Mutants of a minibinder against a rhodanese-related sulfurtransferase

The target is a rhodanese-related sulfurtransferase from Flavobacteriaceae.

Target sequence: MKQLIKWVFFLAVFANVASCQSQQDKTITKVDKQVIKSEVIGKEVQLVDVRTPGEYKAGHIDHAVNFDLSNQSGFLKQIETLDKNEPVYVYCLVGSRSAYAAKILQDKGFTKVFDYSGGYSDWVRN

Starting binder: SKEKAKILETFSKEMDKIFDILLKIYEELLKAAGGDDNSPALKAQEKIMFEFSKIYKKEYEKLEKALDN

Structure prediction before any mutation:
């Protein structure tokens, strides 16, 4: 009886600590085209295109560098060149690949991850 | 050309629909594991997603070359 009560209290304390861990998901902010225009274009800001090299060559946003998500080991190496404490803007074509890339960045200790979820398809739309 | 660009964009959008499904499976597995992304099931799903991305890249390049001819 007393051992069960201690376990219930202990689990409740751990549940509160686990809630603090879930705040890691708050380091990823979805942004729209207007944020890219105002905060990224023409500025020294980390901008990453996670599409294939063929997609990137066909057209990309401003100064974006191509960290191809399809090359897992290459991608994980390339993000080590980024500053983990500065904003990183990531995009793909329509947001699916960049959502996963943002999770990888968060898991690797990036604190300011911005996911342009509309992606390149939204960027080139009038 | 504009027609080549449309064909490649359509291909990429269809492939991204498949990737979205794989990502949703990953998210459901992660939820079931209580947030532990080190389980064998999540590692296997992650490998599937990266292998699909490699196939996507190769097929995009093949289509691009075919449209250049």
């Amino acid at each position: 009886m007393k051992q069960l009560i201690k376990w219930v209290f202990f689990l409740a304390v751990f549940a509160n600590v686990a809630s603090c861990q879930s705040q890691q998901d708050k380091t990823i902010t979805k942004v729209d085209k207007q944020v890219i225009k105002s905060e990224v274009i023409g500025k020294e800001v980390q901008l990453v295109d996670v599409r294939t090299p063929g997609e990137y060559k066909a057209g990309h946003i401003d100064h974006a560098v191509n960290f191809d998500l399809s090359n897992q080991s290459g991608f994980l190496k390339q993000i080590e060149t980024l500053d983990k404490n500065e904003p990183v803007y990531v995009y793909c074509l329509v947001g699916s690949r960049s959502a996963y890339a943002a999770k990888i960045l968060q898991d690797k200790g990036f604190t300011k991850v911005f996911d342009y979820s509309g992606g390149y398809s939204d960027w080139v739309r009038n | 050309s504009k027609e080549k660009a449309k064909i490649l964009e359509t291909f990429s959008k269809e492939m991204d629909k498949i990737f979205d499904i794989l990502l949703k499976i990953y998210e459901e597995l992660l939820k079931a594991a209580g947030g532990d992304d080190n389980s064998p099931a999540l590692k296997a799903q992650e490998k599937i997603m990266f292998e699909f991305s490699k196939i996507y890249k190769k097929e995009y390049e093949k289509l691009e070359k075919a449209l250049d001819n």

All structures here are computer models, and the binding outcomes are predicted from them, not measured.

In the starting binder, the first parent, Asp20 grazes target Ser96, and Tyr60 rests on target Gly54 and Glu55. What is the predicted effect on binding of Asp20 to Ser with Tyr60 to Lys? Negative. The mutant has no reliable modeled placement. Losing the ring's packing may matter, but neither mutation is tested alone.

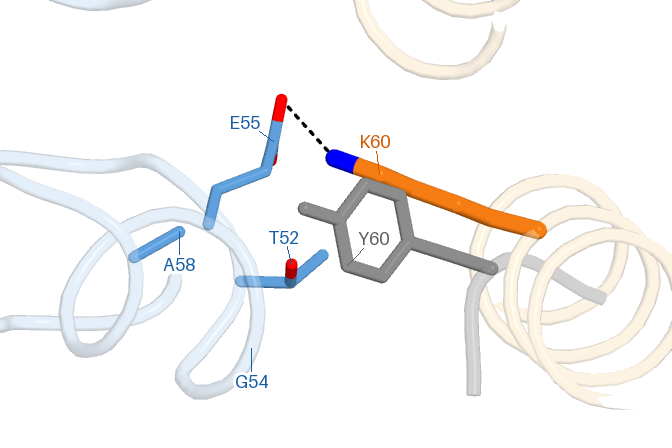
Binder Tyr60 to Lys near target Gly54 and Glu55, with the old side chain gray, the new one orange and target residues blue. Each close-up shows one of several predicted models, with close polar atoms joined by dashes; only those that persist from model to model count as bonds in the text.

Binder Lys13 only brushes target Leu93, Val94 and Ser121. Does Lys13 to Ile, together with Tyr60 to Asp, strengthen the binder's hold? No, predicted binding gets weaker. The bound arrangement is uncertain, though an aspartate at position 60 could be repelled by target Glu55.

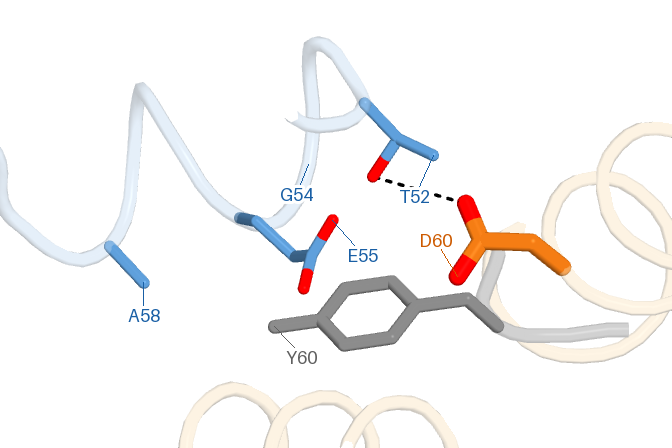
Binder Tyr60 to Asp near target Gly54 and Glu55.

Binder Tyr26 lies against target Tyr100 and Lys103. What would you expect from Tyr26 to Arg? Expect roughly unchanged binding, so the parent stays. Arginine still meets Tyr100, perhaps enough to stand in for the ring, although it misses Lys103 and binder Glu46 loses its hydrogen bond to Tyr100.

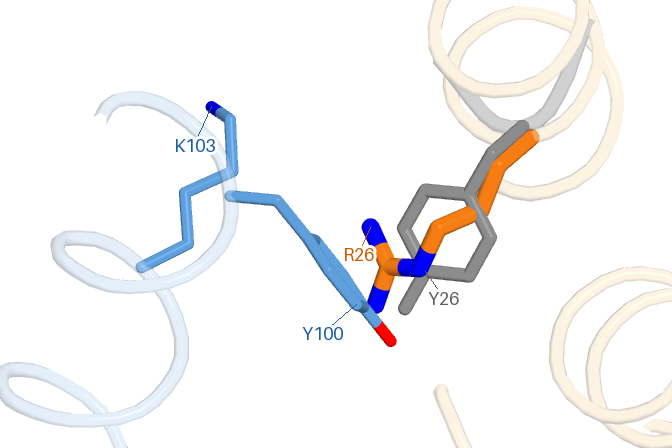
Binder Tyr26 to Arg beside target Tyr100 and Lys103.

Binder Phe19, in the first helix, nestles against target Ser96, Arg97 and Tyr100. Would a mutant with Phe19 to Arg and Tyr26 to Asn bind less well than the parent? Yes, less well by prediction. No dependable complex emerges. The pair removes aromatic cover from Tyr100 and puts a positive charge near Arg97, either of which could hurt.

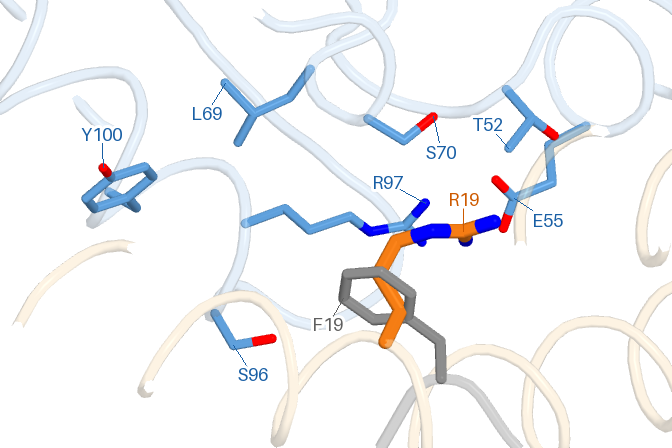
Binder Phe19 to Arg with target Ser96, Arg97 and Tyr100.

In the binder's second helix, Tyr56 touches and hydrogen-bonds to target Glu55 and Arg97, while Lys57 meets target Thr52 and Pro53 and forms a salt bridge with Asp68. What is the computed effect of Tyr56 to Glu with Lys57 to Glu? Negative. The mutant cannot be placed with confidence, plausibly because the new acids would face the acidic Glu55 and Asp68.

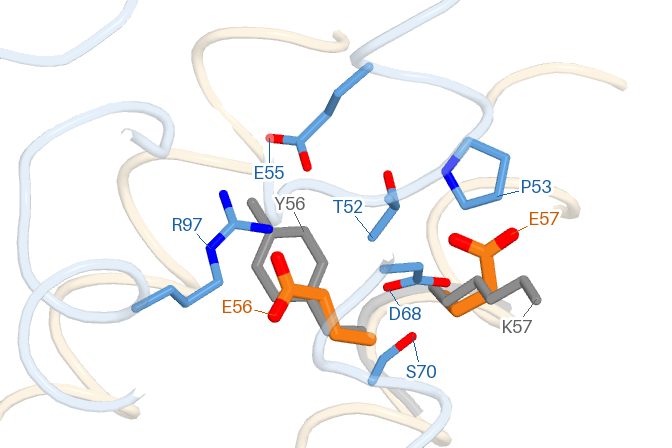
Binder Tyr56 to Glu and Lys57 to Glu near target Glu55, Asp68 and Arg97.

Binder Glu46 leans on target Tyr100 and hydrogen-bonds to it, and Tyr60 still covers target Gly54 and Glu55. Does Glu46 to Asp with Tyr60 to Arg tighten the hold? Yes, predicted binding strengthens, and this mutant becomes the parent. Asp46 keeps the hydrogen bond, Arg60 lies against Glu55, and binder Lys57 shifts from target Pro53 to Ser70. Arginine may suit its acidic neighbor, but no salt bridge appears, and the earlier mutant carrying Lys60 fares worse, so charge alone is a doubtful explanation.

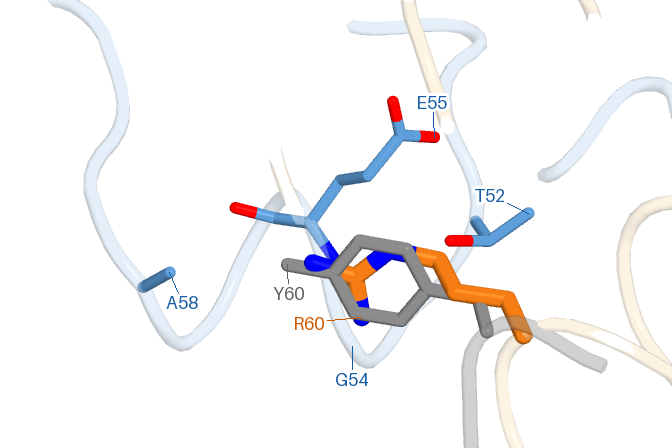
Binder Tyr60 to Arg near target Gly54 and Glu55.

Binder Ser12 hydrogen-bonds to target Glu55, as Asp46 does to target Tyr100. What would you expect from Ser12 to Thr with Asp46 to Glu? Expect much weaker binding. There is no trustworthy placement to inspect. Since the starting binder accommodates Glu46, suspicion falls on threonine, whose branched side chain is less suited to a helix.

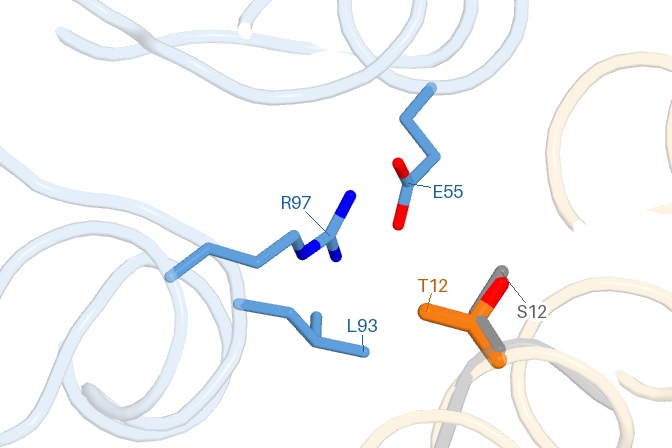
Binder Ser12 to Thr near target Glu55, Leu93 and Arg97, with the mutant laid onto the parent's pose.

Binder Ser53, in the second helix, touches target Ser70. Would the Ser53 to Leu mutant bind less well than the parent? No, it is predicted to bind far better, and it becomes the parent. Leucine reaches target Leu69 and Arg97 as well as Ser70, probably filling space that serine leaves open with nonpolar surface. Binder Tyr26 also settles against target Tyr100, while Ser12 loses its hydrogen bond to target Glu55.

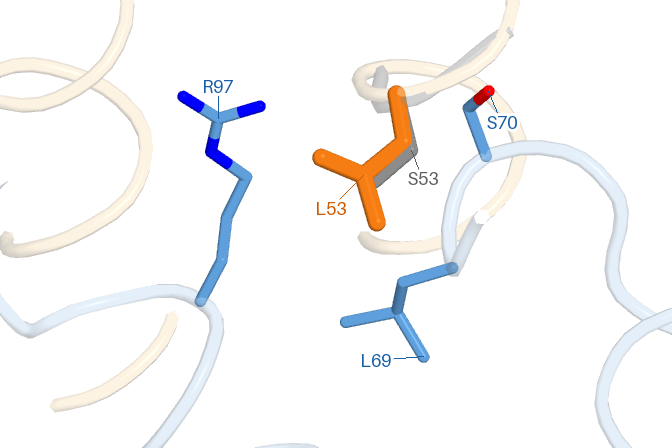
Binder Ser53 to Leu among target Leu69, Ser70 and Arg97.

Binder Ser12 now only skims target Glu55 and Leu93. What is the predicted effect of Ser12 to Asn? Strongly negative. Asparagine presses against Glu55, and binder Tyr26 moves from target Tyr100 to Lys103. A larger residue may nudge the helix out of position, though the contacts hardly explain so large a loss.

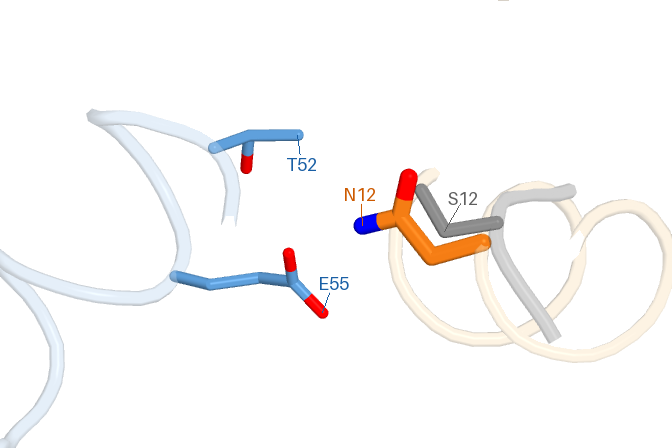
Binder Ser12 to Asn near target Thr52 and Glu55, with the parent laid onto the mutant's pose.

Binder Phe19 and Leu23 both sit against target Ser96 and Tyr100, and Phe19 also reaches Arg97. Does Phe19 to Met with Leu23 to Phe strengthen the hold? No, modeled binding gets weaker. Met19 lacks the Arg97 contact, and Phe23 meets target Ala99, Tyr100 and Lys103. Binder Tyr26 slips from Tyr100 to Lys103. The original shapes seem to fit better, despite a new hydrogen bond from binder Asp16 to Ser96.

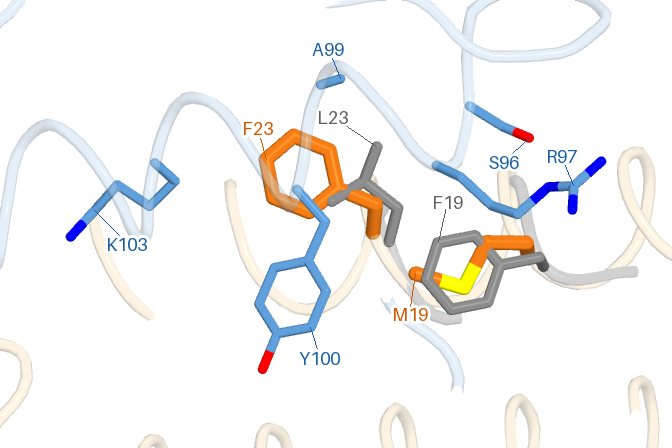
Binder Phe19 to Met and Leu23 to Phe along target Ser96, Arg97, Tyr100 and Lys103.

Asp37, in the binder's loop, sits near the like charge of target Asp107. Binder Lys57 touches target Thr52 and Ser70 and pairs with Asp68. What would you expect from Asp37 to Met with Lys57 to Gln? Expect stronger binding, and both mutations pass into the parent. Met37 lies against target Lys103 and Asp107, while Gln57 keeps Thr52 and Ser70 without the salt bridge. Trading repulsion for packing at the loop may outweigh that loss, though the mutations are not tested separately.

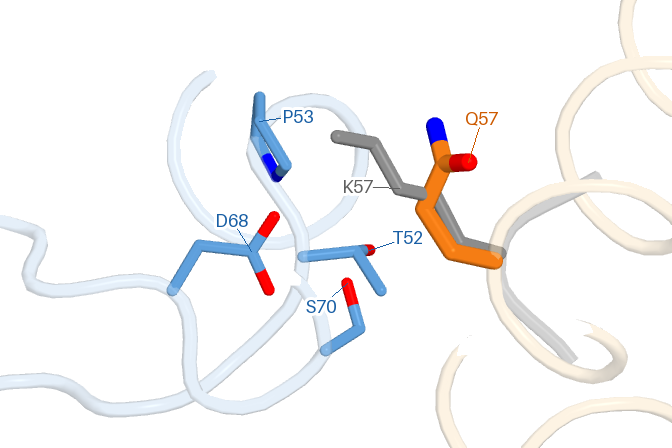
Binder Lys57 to Gln near target Thr52, Asp68 and Ser70.

Binder Asp16 touches target Val94 and forms a salt bridge with Arg97, while binder Glu27 rests on target Lys103. Would a mutant with Asp16 to Glu and Glu27 to Arg bind less well than the parent? Yes, the prediction is weaker. Glu16 keeps the old contacts, lies along Arg97 and hydrogen-bonds to target Ser96. Arg27 leaves Lys103 and approaches target Lys30, so repulsion between positive charges is a possible cause.

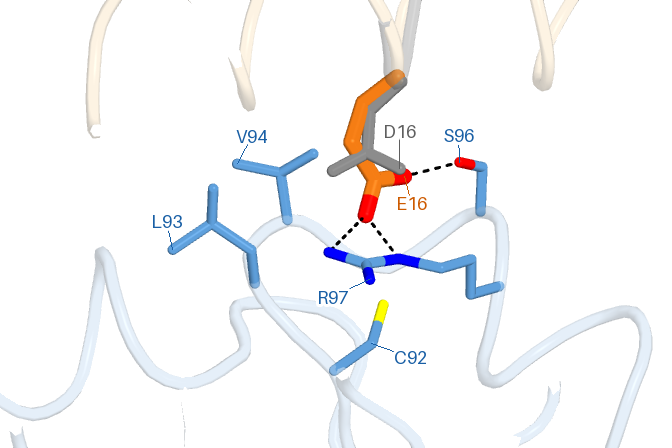
Binder Asp16 to Glu near target Val94, Ser96 and Arg97, with the parent laid onto the mutant's pose.

Binder Phe50 sits among target Leu69, Gln72, Tyr100 and Ile104. What is the computed effect of Phe50 to Ser combined with Asp16 to Glu? Strongly negative. Glu16 again holds the salt bridge to target Arg97, but Ser50 offers only a hydrogen bond to Gln72. Uncovering this largely nonpolar patch is probably the main cost.

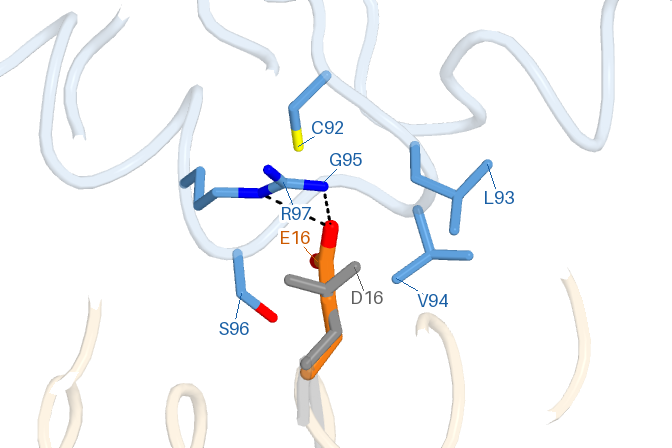
Binder Asp16 to Glu beside target Val94, Ser96 and Arg97.

Binder Phe19 and Leu23 still cover the target helix from Ser96 to Tyr100. Does Phe19 to Ile with Leu23 to Gln improve the grip? No, predicted binding gets far weaker. The model finds no convincing bound arrangement. Isoleucine lacks the ring's reach and glutamine is polar, so the pair likely spoils the packing around Tyr100.

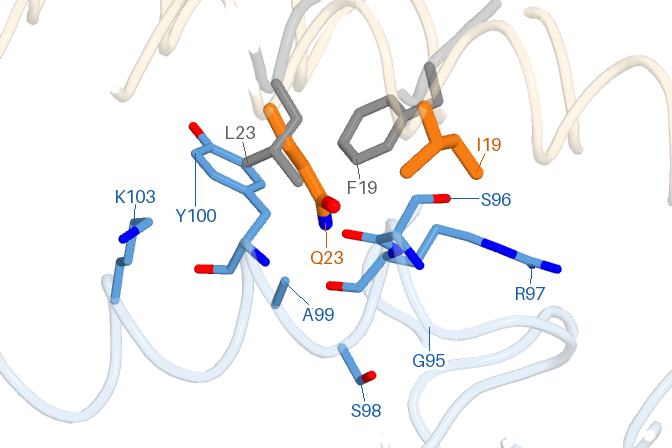
Binder Phe19 to Ile and Leu23 to Gln near target Ser96, Arg97 and Tyr100, with the mutant laid onto the parent's pose.

Binder Asp46 hydrogen-bonds to target Tyr100, and Tyr56 both touches and hydrogen-bonds to target Arg97. What would you expect from Asp46 to Glu with Tyr56 to Phe? Expect about the same binding, and the parent is kept. Glu46 preserves its hydrogen bond and Phe56 still lies on Arg97, suggesting that the hydroxyl is dispensable. New contacts may also compensate: binder Asp16 hydrogen-bonds to target Ser96, Glu27 forms a salt bridge with target Lys103, and Arg60 reaches target Gly54.

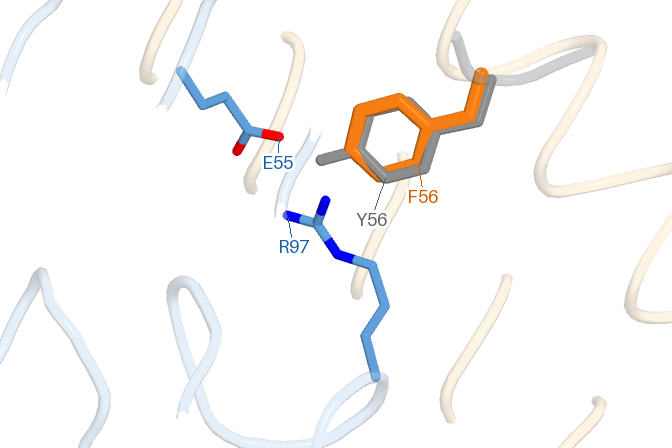
Binder Tyr56 to Phe near target Glu55 and Arg97.

Binder Met49 rests on target Tyr100, the hydrogen-bond partner of binder Asp46. Would a mutant with Asp46 to Tyr and Met49 to Phe bind less well than the parent? Yes, far less well by prediction. Both rings meet Tyr100, with Tyr46 also reaching target Ile104 and Phe49 target Leu69, and binder Gln57 gains a hydrogen bond to target Ser70. However, the hydrogen bond to Tyr100 disappears, binder Phe19 loses target Ser96 and Tyr100, and binder Lys13 loses target Val94. The added bulk may pry the first helix away.

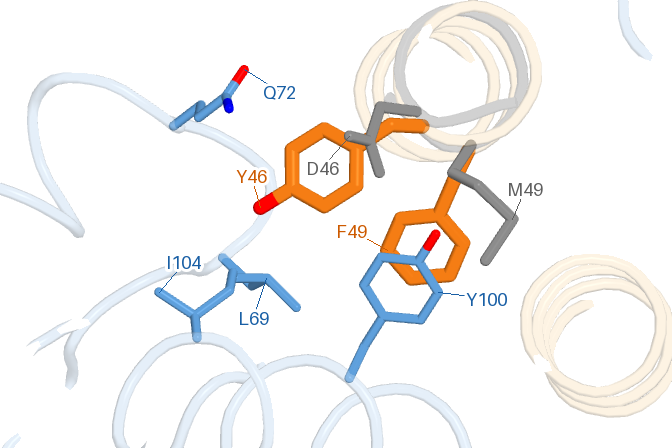
Binder Asp46 to Tyr and Met49 to Phe near target Leu69, Tyr100 and Ile104, with the parent laid onto the mutant's pose.

The best design overall carries Asp37 to Met, Glu46 to Asp, Ser53 to Leu, Lys57 to Gln and Tyr60 to Arg. Its interface is modeled with confidence, and it is predicted to bind far better than the starting binder.

Final binder: SKEKAKILETFSKEMDKIFDILLKIYEELLKAAGGDMNSPALKAQDKIMFEFLKIYQKEREKLEKALDN

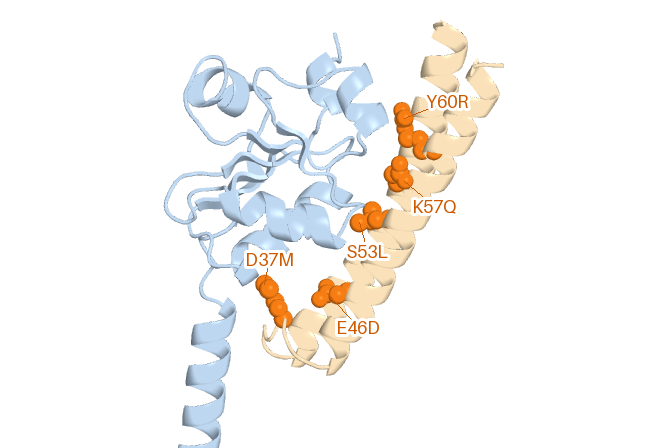
The whole final complex, with the target pale blue, the binder pale orange and side chains that differ from the start as orange spheres.

The predictions favor a binder that covers target Leu69 and the helix bearing Arg97 and Tyr100 with well-fitted nonpolar side chains. Binder Phe19, Leu23, Met49, Phe50 and Leu53 form this core, and Leu53 is the only gain traced to a single mutation. Around it, they favor an acid at binder position 16 for target Arg97, Asp or Glu at 46 to hydrogen-bond to target Tyr100, an aromatic ring at 56 against Arg97, and a small serine at 12. Binder Met37 near target Asp107, Gln57 near target Ser70 and Arg60 near target Glu55 suit the edges, though each is supported only as part of a pair.

The same predictions argue against placing like charges across the interface, making the core smaller or more polar, enlarging binder position 12, and crowding target Tyr100 with extra rings. A new contact appears to help only when the core packing survives it.